# A nanobody on the helices and loops of chorismate mutase

The surface covered in this study belongs to a chorismate mutase from Thermotogae. It runs from a helix bearing charged and polar side chains, through a loop with a tyrosine, to the start of a strand, and takes in a neighbouring helix with paired glutamates. The binder is a 125-residue nanobody that meets this surface mainly through its CDR3 loop.

Target sequence: MIAIRGATSVDKNEKEEIMKKSIELFEQIQKQNYINSITSIIVSVTKDITAYNPATAIRYEENLINTPLMCVQEAEMDNSPKGIIRVLIHCDSATQKHVYLHRAKELRPDLEDFNV

Starting nanobody: QVQLQESGGGLVQAGGSLRLSCAASGGTFSPKLMGWFRQAPGKEREFVAASNWVDDKTYYADSVRGRFTISRDNAKNTVYLEMNSLKPEDTAVYYCAANNLATRRYYDEERYNFWGQGTQVTVSS

All structures and binding effects here are model predictions, and experiments might show something different. Residues are numbered sequentially along each chain, without an antibody numbering scheme. Every mutant alters the binder and is compared with the reference, the best design up to that point.

## The rim around the target's Y34 and N63

F29->T, in CDR1, leaves predicted binding essentially unchanged. The phenylalanine only grazes the target's N36, and the smaller threonine does the same, so the ring seems to contribute little here. The starting design remains the reference.

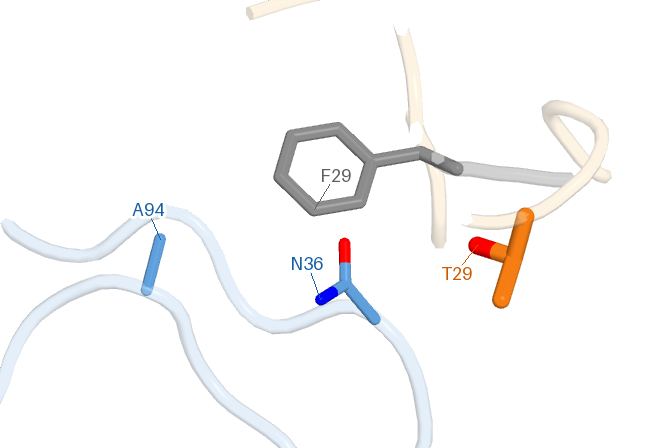
F29->T near the target's N36 and A94, with the old side chain in gray, the new one in orange and target residues in blue. Throughout, dashed lines are the polar contacts of just the one model drawn; the discussion ignores those that don't recur across predictions.

N113->Q, in CDR3, brings a predicted gain. Asparagine hydrogen bonds to the backbone of the target's Q30, whereas glutamine, one methylene longer, bonds to the backbone of N33 in the following loop. The extra reach may let the amide meet the target more comfortably. The binder's V54 also comes to rest against the target's I65. This mutant becomes the reference.

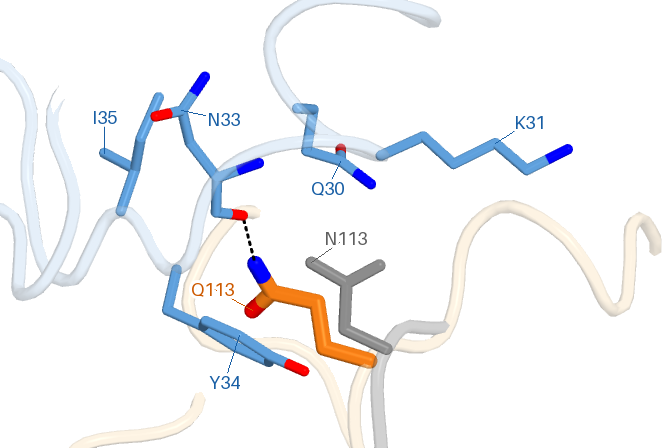
N113->Q beside the target's Q30, K31, N33, Y34 and I35.

With D55->E, in CDR2, the prediction hardly moves. Aspartate scarcely reaches the target's N63, while glutamate lies against it and forms a hydrogen bond. These added contacts bring no evident benefit, perhaps because water serves such polar groups equally well. The reference keeps D55.

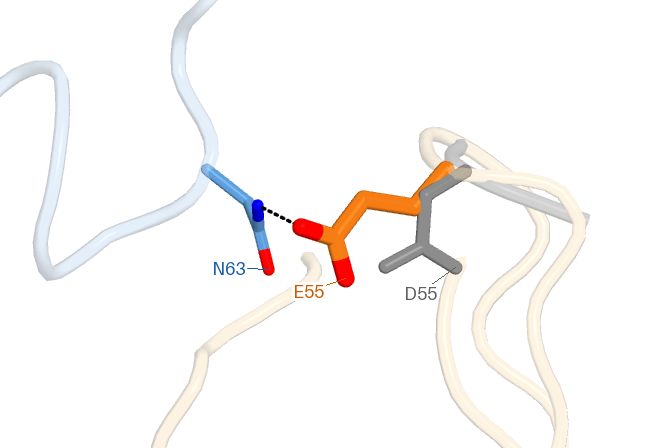
D55->E and the target's N63.

F114->N, at the end of CDR3, gives a predicted gain. Phenylalanine simply leans on the target's Y34; asparagine keeps that contact and adds a hydrogen bond. Next door, the binder's Q113 leaves the target's N33 to lie against Y34 and bond to the backbone of I35, which the binder's N100 also engages. The smaller, polar residue appears to let these amides settle around the tyrosine loop. N114 is carried forward.

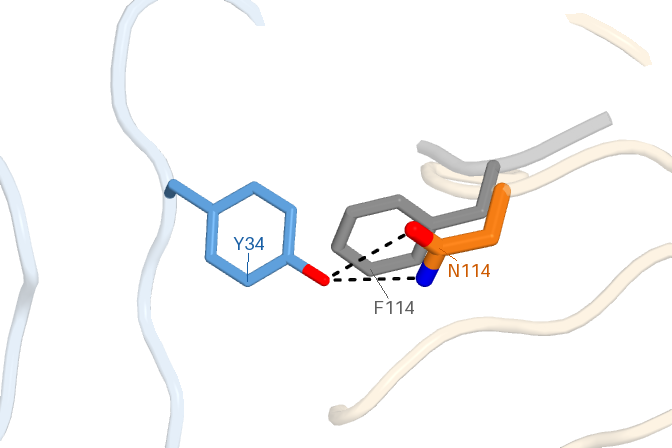
F114->N against the target's Y34.

## CDR3 between the target's helices and strand

Combining A102->H with N114->F, both in CDR3, causes a large predicted loss. In the reference, A102 sits against the target's N63 and N114 bonds to Y34, but the mutant cannot be placed on the target with confidence. Since F114 merely restores an earlier reference, the histidine is the likelier source of so severe a loss, possibly through crowding. Neither mutation is kept.

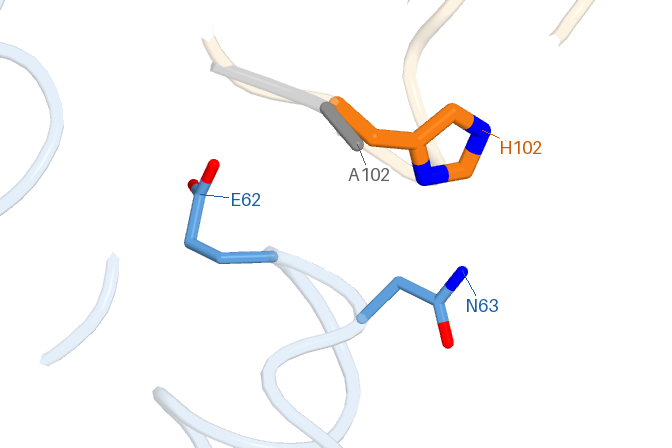
A102->H near the target's E62 and N63.

L101->Q, also in CDR3, produces a predicted loss. Leucine nestles against the target's I35 and I38. Glutamine still touches I38 and bonds to the backbone of N36, but gives up I35. The binder's N100 and R111 also lose hydrogen bonds to the target's N36 and Q30, respectively, although R111 gains a salt bridge to E27. An amide is probably a poor substitute for hydrocarbon beside these isoleucines, and L101 stays.

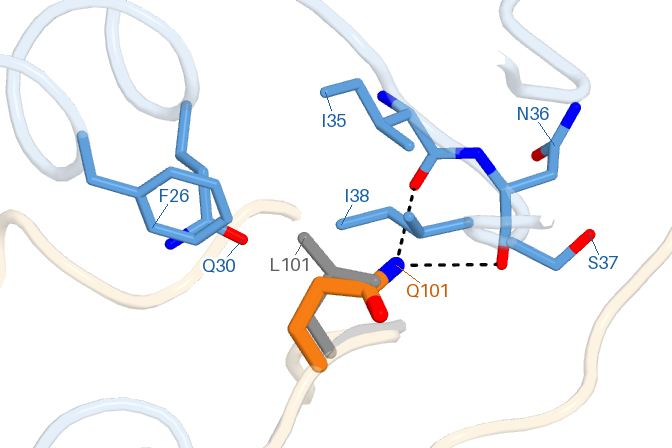
L101->Q among the target's F26, Q30, I35, N36, S37 and I38.

A large predicted loss follows N52->P in CDR2 together with E110->D in CDR3. N52 only brushes the target's N63, and proline makes no lasting contact. D110 retains the salt bridge that E110 makes to the target's K31, but lies near the like charge of E27, and the binder's R111 loses its bond to Q30. Charge repulsion or a proline-distorted CDR2 could be responsible; this mutant cannot separate them. Both are discarded.

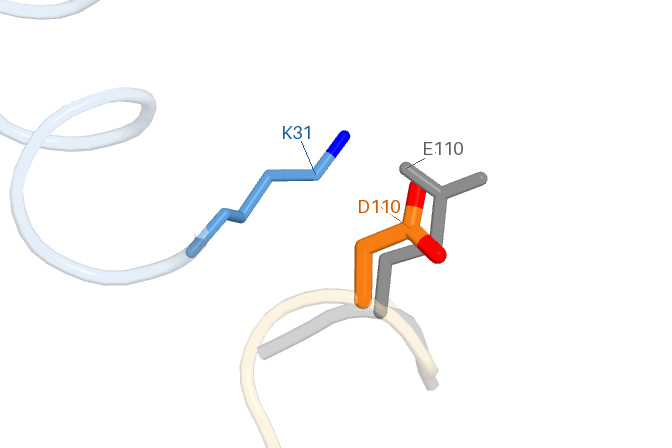
E110->D and the target's K31.

For N100->L, in CDR3, the result is a predicted loss. Asparagine hydrogen bonds to the target's N36 and to the backbone of I35. Leucine is similar in size and touches I35, N36 and S37, but can form neither bond. The binder's L101 trades the target's I35 for F26, E62 and L64, while Q113 loses its hold on the tyrosine loop. Added nonpolar contact evidently fails to replace the polar network, so N100 stays.

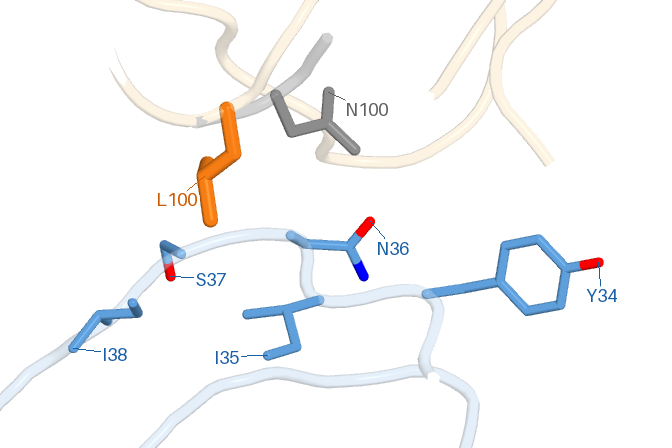
N100->L along the target's Y34, I35, N36, S37 and I38.

N100->F, at the same position, leads to a large predicted loss, and no reliable binding arrangement emerges. Like leucine, phenylalanine lacks the amide that bonds to the target's I35 and N36, and its rigid ring may also be too big for the space. The reference is unchanged.

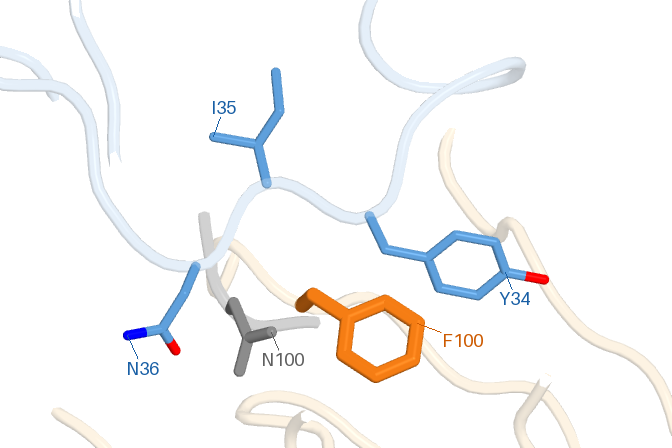
N100->F beside the target's Y34, I35 and N36.

A102->N registers as a predicted loss. Asparagine preserves alanine's contact with the target's N63 and adds a hydrogen bond to that residue's backbone. Meanwhile the binder's R111 exchanges its side-chain bond to the target's Q30 for one made through its backbone. The contacts alone do not explain the result, though it fits the idea that position 102 has little spare room. Alanine is retained.

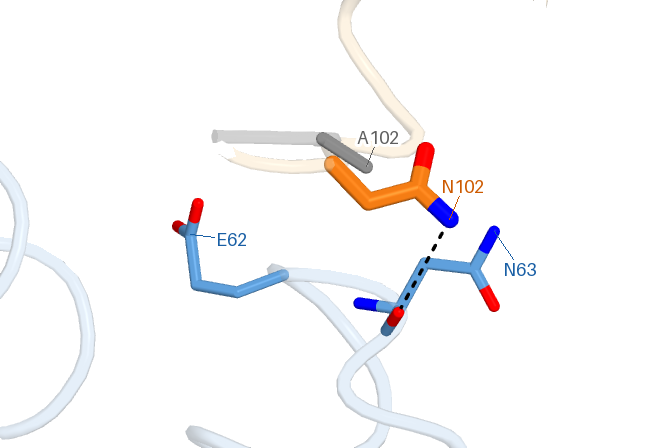
A102->N near the target's E62 and N63.

A102->Y paired with Q113->E yields a large predicted loss. In place of alanine's contact with the target's N63, tyrosine lies against F26, Q30, I38 and L64 and hydrogen bonds to Q30 and the I38 backbone. The whole binder shifts, however. Its N100 lets go of the target's N36, its L101 leaves I35, and E113 keeps none of glutamine's contacts with Y34 and I35. The ring may fit only by displacing its neighbours, but the new charge could also be to blame. Neither mutation survives.

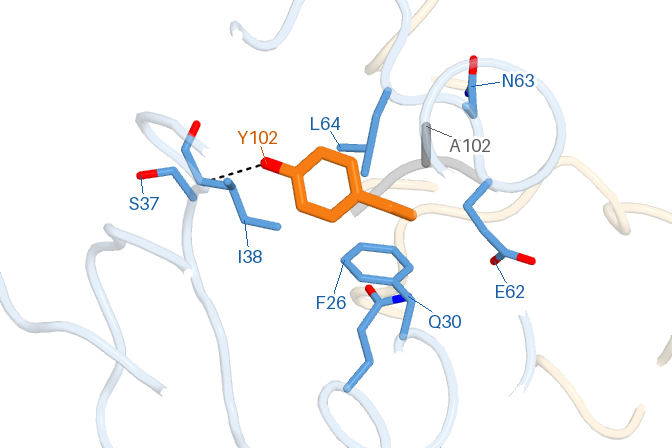
A102->Y with the target's F26, Q30, S37, I38, E62, N63 and L64.

## The charged helices and the CDR1 edge

E110->D with Q113->K amounts to a predicted loss. This time the shorter aspartate has no stable target contact, so the salt bridge to K31 is gone. Lysine still lies against the target's Y34, but swaps glutamine's bond to the I35 backbone for bonds to the backbones of Q30, K31 and N33. Either mutation could account for the loss, and the reference keeps E110 and Q113.

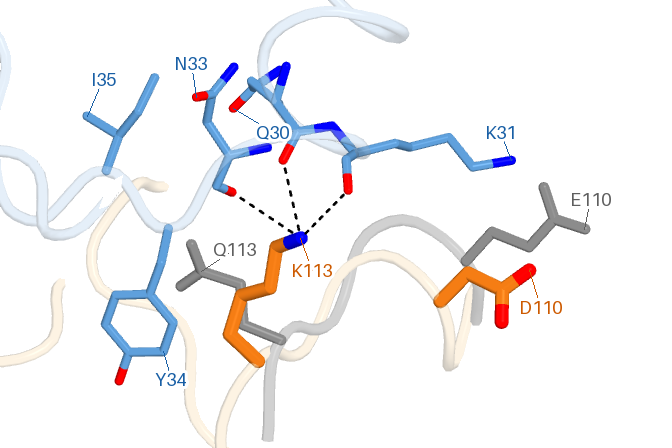
Q113->K and E110->D beside the target's Q30, K31, N33, Y34 and I35.

Together, D55->E in CDR2 and R105->N in CDR3 deliver a predicted gain. E55 rests on the target's N63, which aspartate hardly reached. R105 had salt bridges to the target's E27 and E61, whereas the neutral asparagine hydrogen bonds to E27 alone. Nearby, the binder's A102 and R104 gain bonds to the target's N63, L101 reaches F26, and D108 no longer sits near the like charge of E27.

The shorter residue at 105 may let CDR3 seat more closely. That D55->E made no difference earlier supports this reading, although R105->N is never tested alone. Both mutations enter the reference.

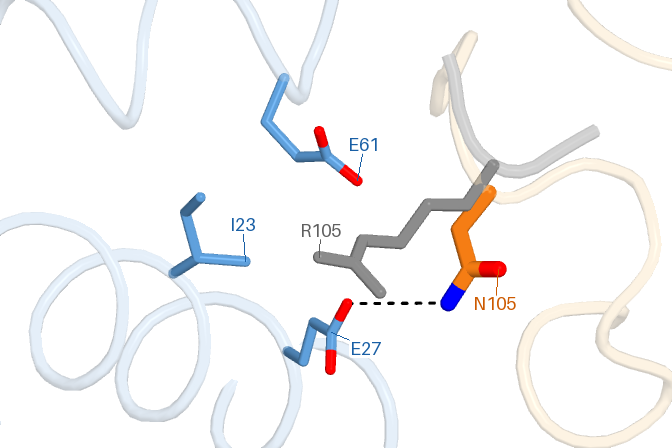
R105->N with the target's I23, E27 and E61.

The CDR3 pair R104->K and R111->Y incurs a large predicted loss. In the reference, R104 lies along the target's Y60, E61 and N63 and hydrogen bonds to each. R111 rests on the target's E27 and K31, bonds to Q30 and forms salt bridges with E27 and E62. The mutant has no dependable modelled position. Lysine keeps the charge but lacks arginine's flat, multiply bonding tip, and tyrosine removes the charge altogether. Their shares in the loss are unknown, and both arginines stay.

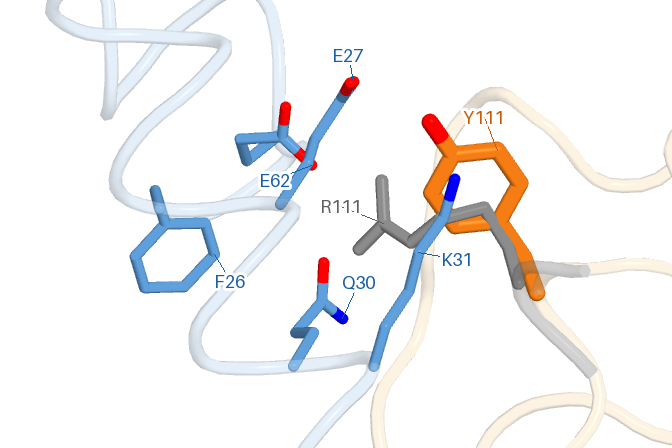
R111->Y near the target's F26, E27, Q30, K31 and E62.

In CDR1, T28->P with F29->T results in a predicted gain. T28 had no persistent target contact, but proline settles against the target's N36. Position 29, where phenylalanine had come to lie against N36, now only skims it. Proline may both supply that contact and stiffen the loop, though F29->T was neutral only in the starting design and could contribute here. The pair is carried forward.

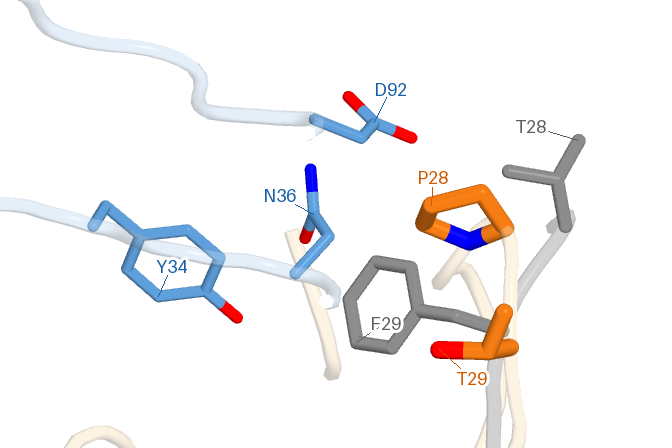
T28->P and F29->T near the target's Y34, N36 and D92.

R111->T, in CDR3, comes out as a large predicted loss. Arginine spans the target's E27, Q30 and K31 and pairs with E62 on the other helix; with threonine, the model finds no trustworthy complex. Neither threonine nor the earlier tyrosine offers a positive charge on a long, flexible chain, which this acidic patch appears to need. R111 is retained.

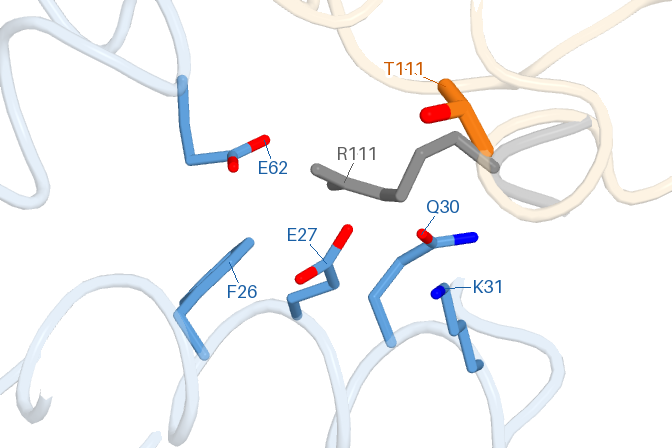
R111->T, laid onto the reference's pose, with the target's F26, E27, Q30, K31 and E62.

## What the surface asks of a binder

The best design overall carries T28->P, F29->T, D55->E, R105->N, N113->Q and F114->N. It shows a large predicted gain over the start, and its interface is modelled with confidence.

Final nanobody: QVQLQESGGGLVQAGGSLRLSCAASGGPTSPKLMGWFRQAPGKEREFVAASNWVEDKTYYADSVRGRFTISRDNAKNTVYLEMNSLKPEDTAVYYCAANNLATRNYYDEERYQNWGQGTQVTVSS

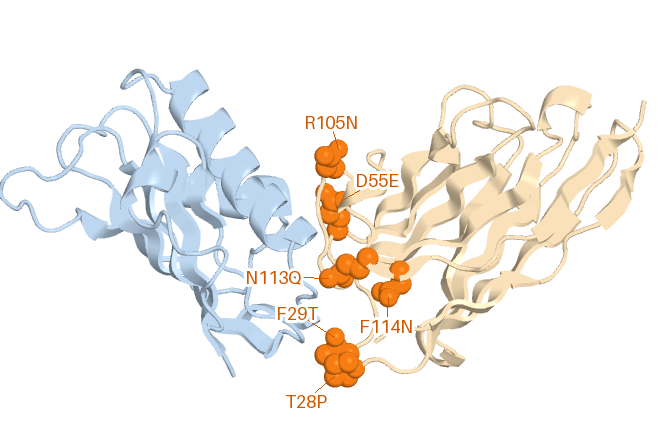
The whole final complex, with the target in pale blue, the binder in pale orange and the side chains that differ from the start as orange spheres.

The predictions favor a CDR3 matched closely to each patch. The binder's N100 supplies a compact amide for the target's I35 backbone and N36, L101 a hydrophobic side chain for F26, I35 and I38, and A102 a small residue beside N63. R111 provides the long cation that links the target's two helices. R104 along the target's Y60 to N63 and E110 at K31 also look worth keeping, though they are changed only in pairs.

At the rim, the predictions favor the binder's Q113 and N114, neutral amides that hold the target's Y34 loop. P28 with T29, and E55 with N105, are supported as pairs.

They disfavor hydrophobic replacements at binder position 100, a polar one at 101, larger residues at 102 and loss of the arginine at 111. Mutants containing P52, D110 or a charge at 113 also fare worse, with the blame unresolved. Throughout, an added contact is a poor guide to predicted benefit unless the surrounding network survives.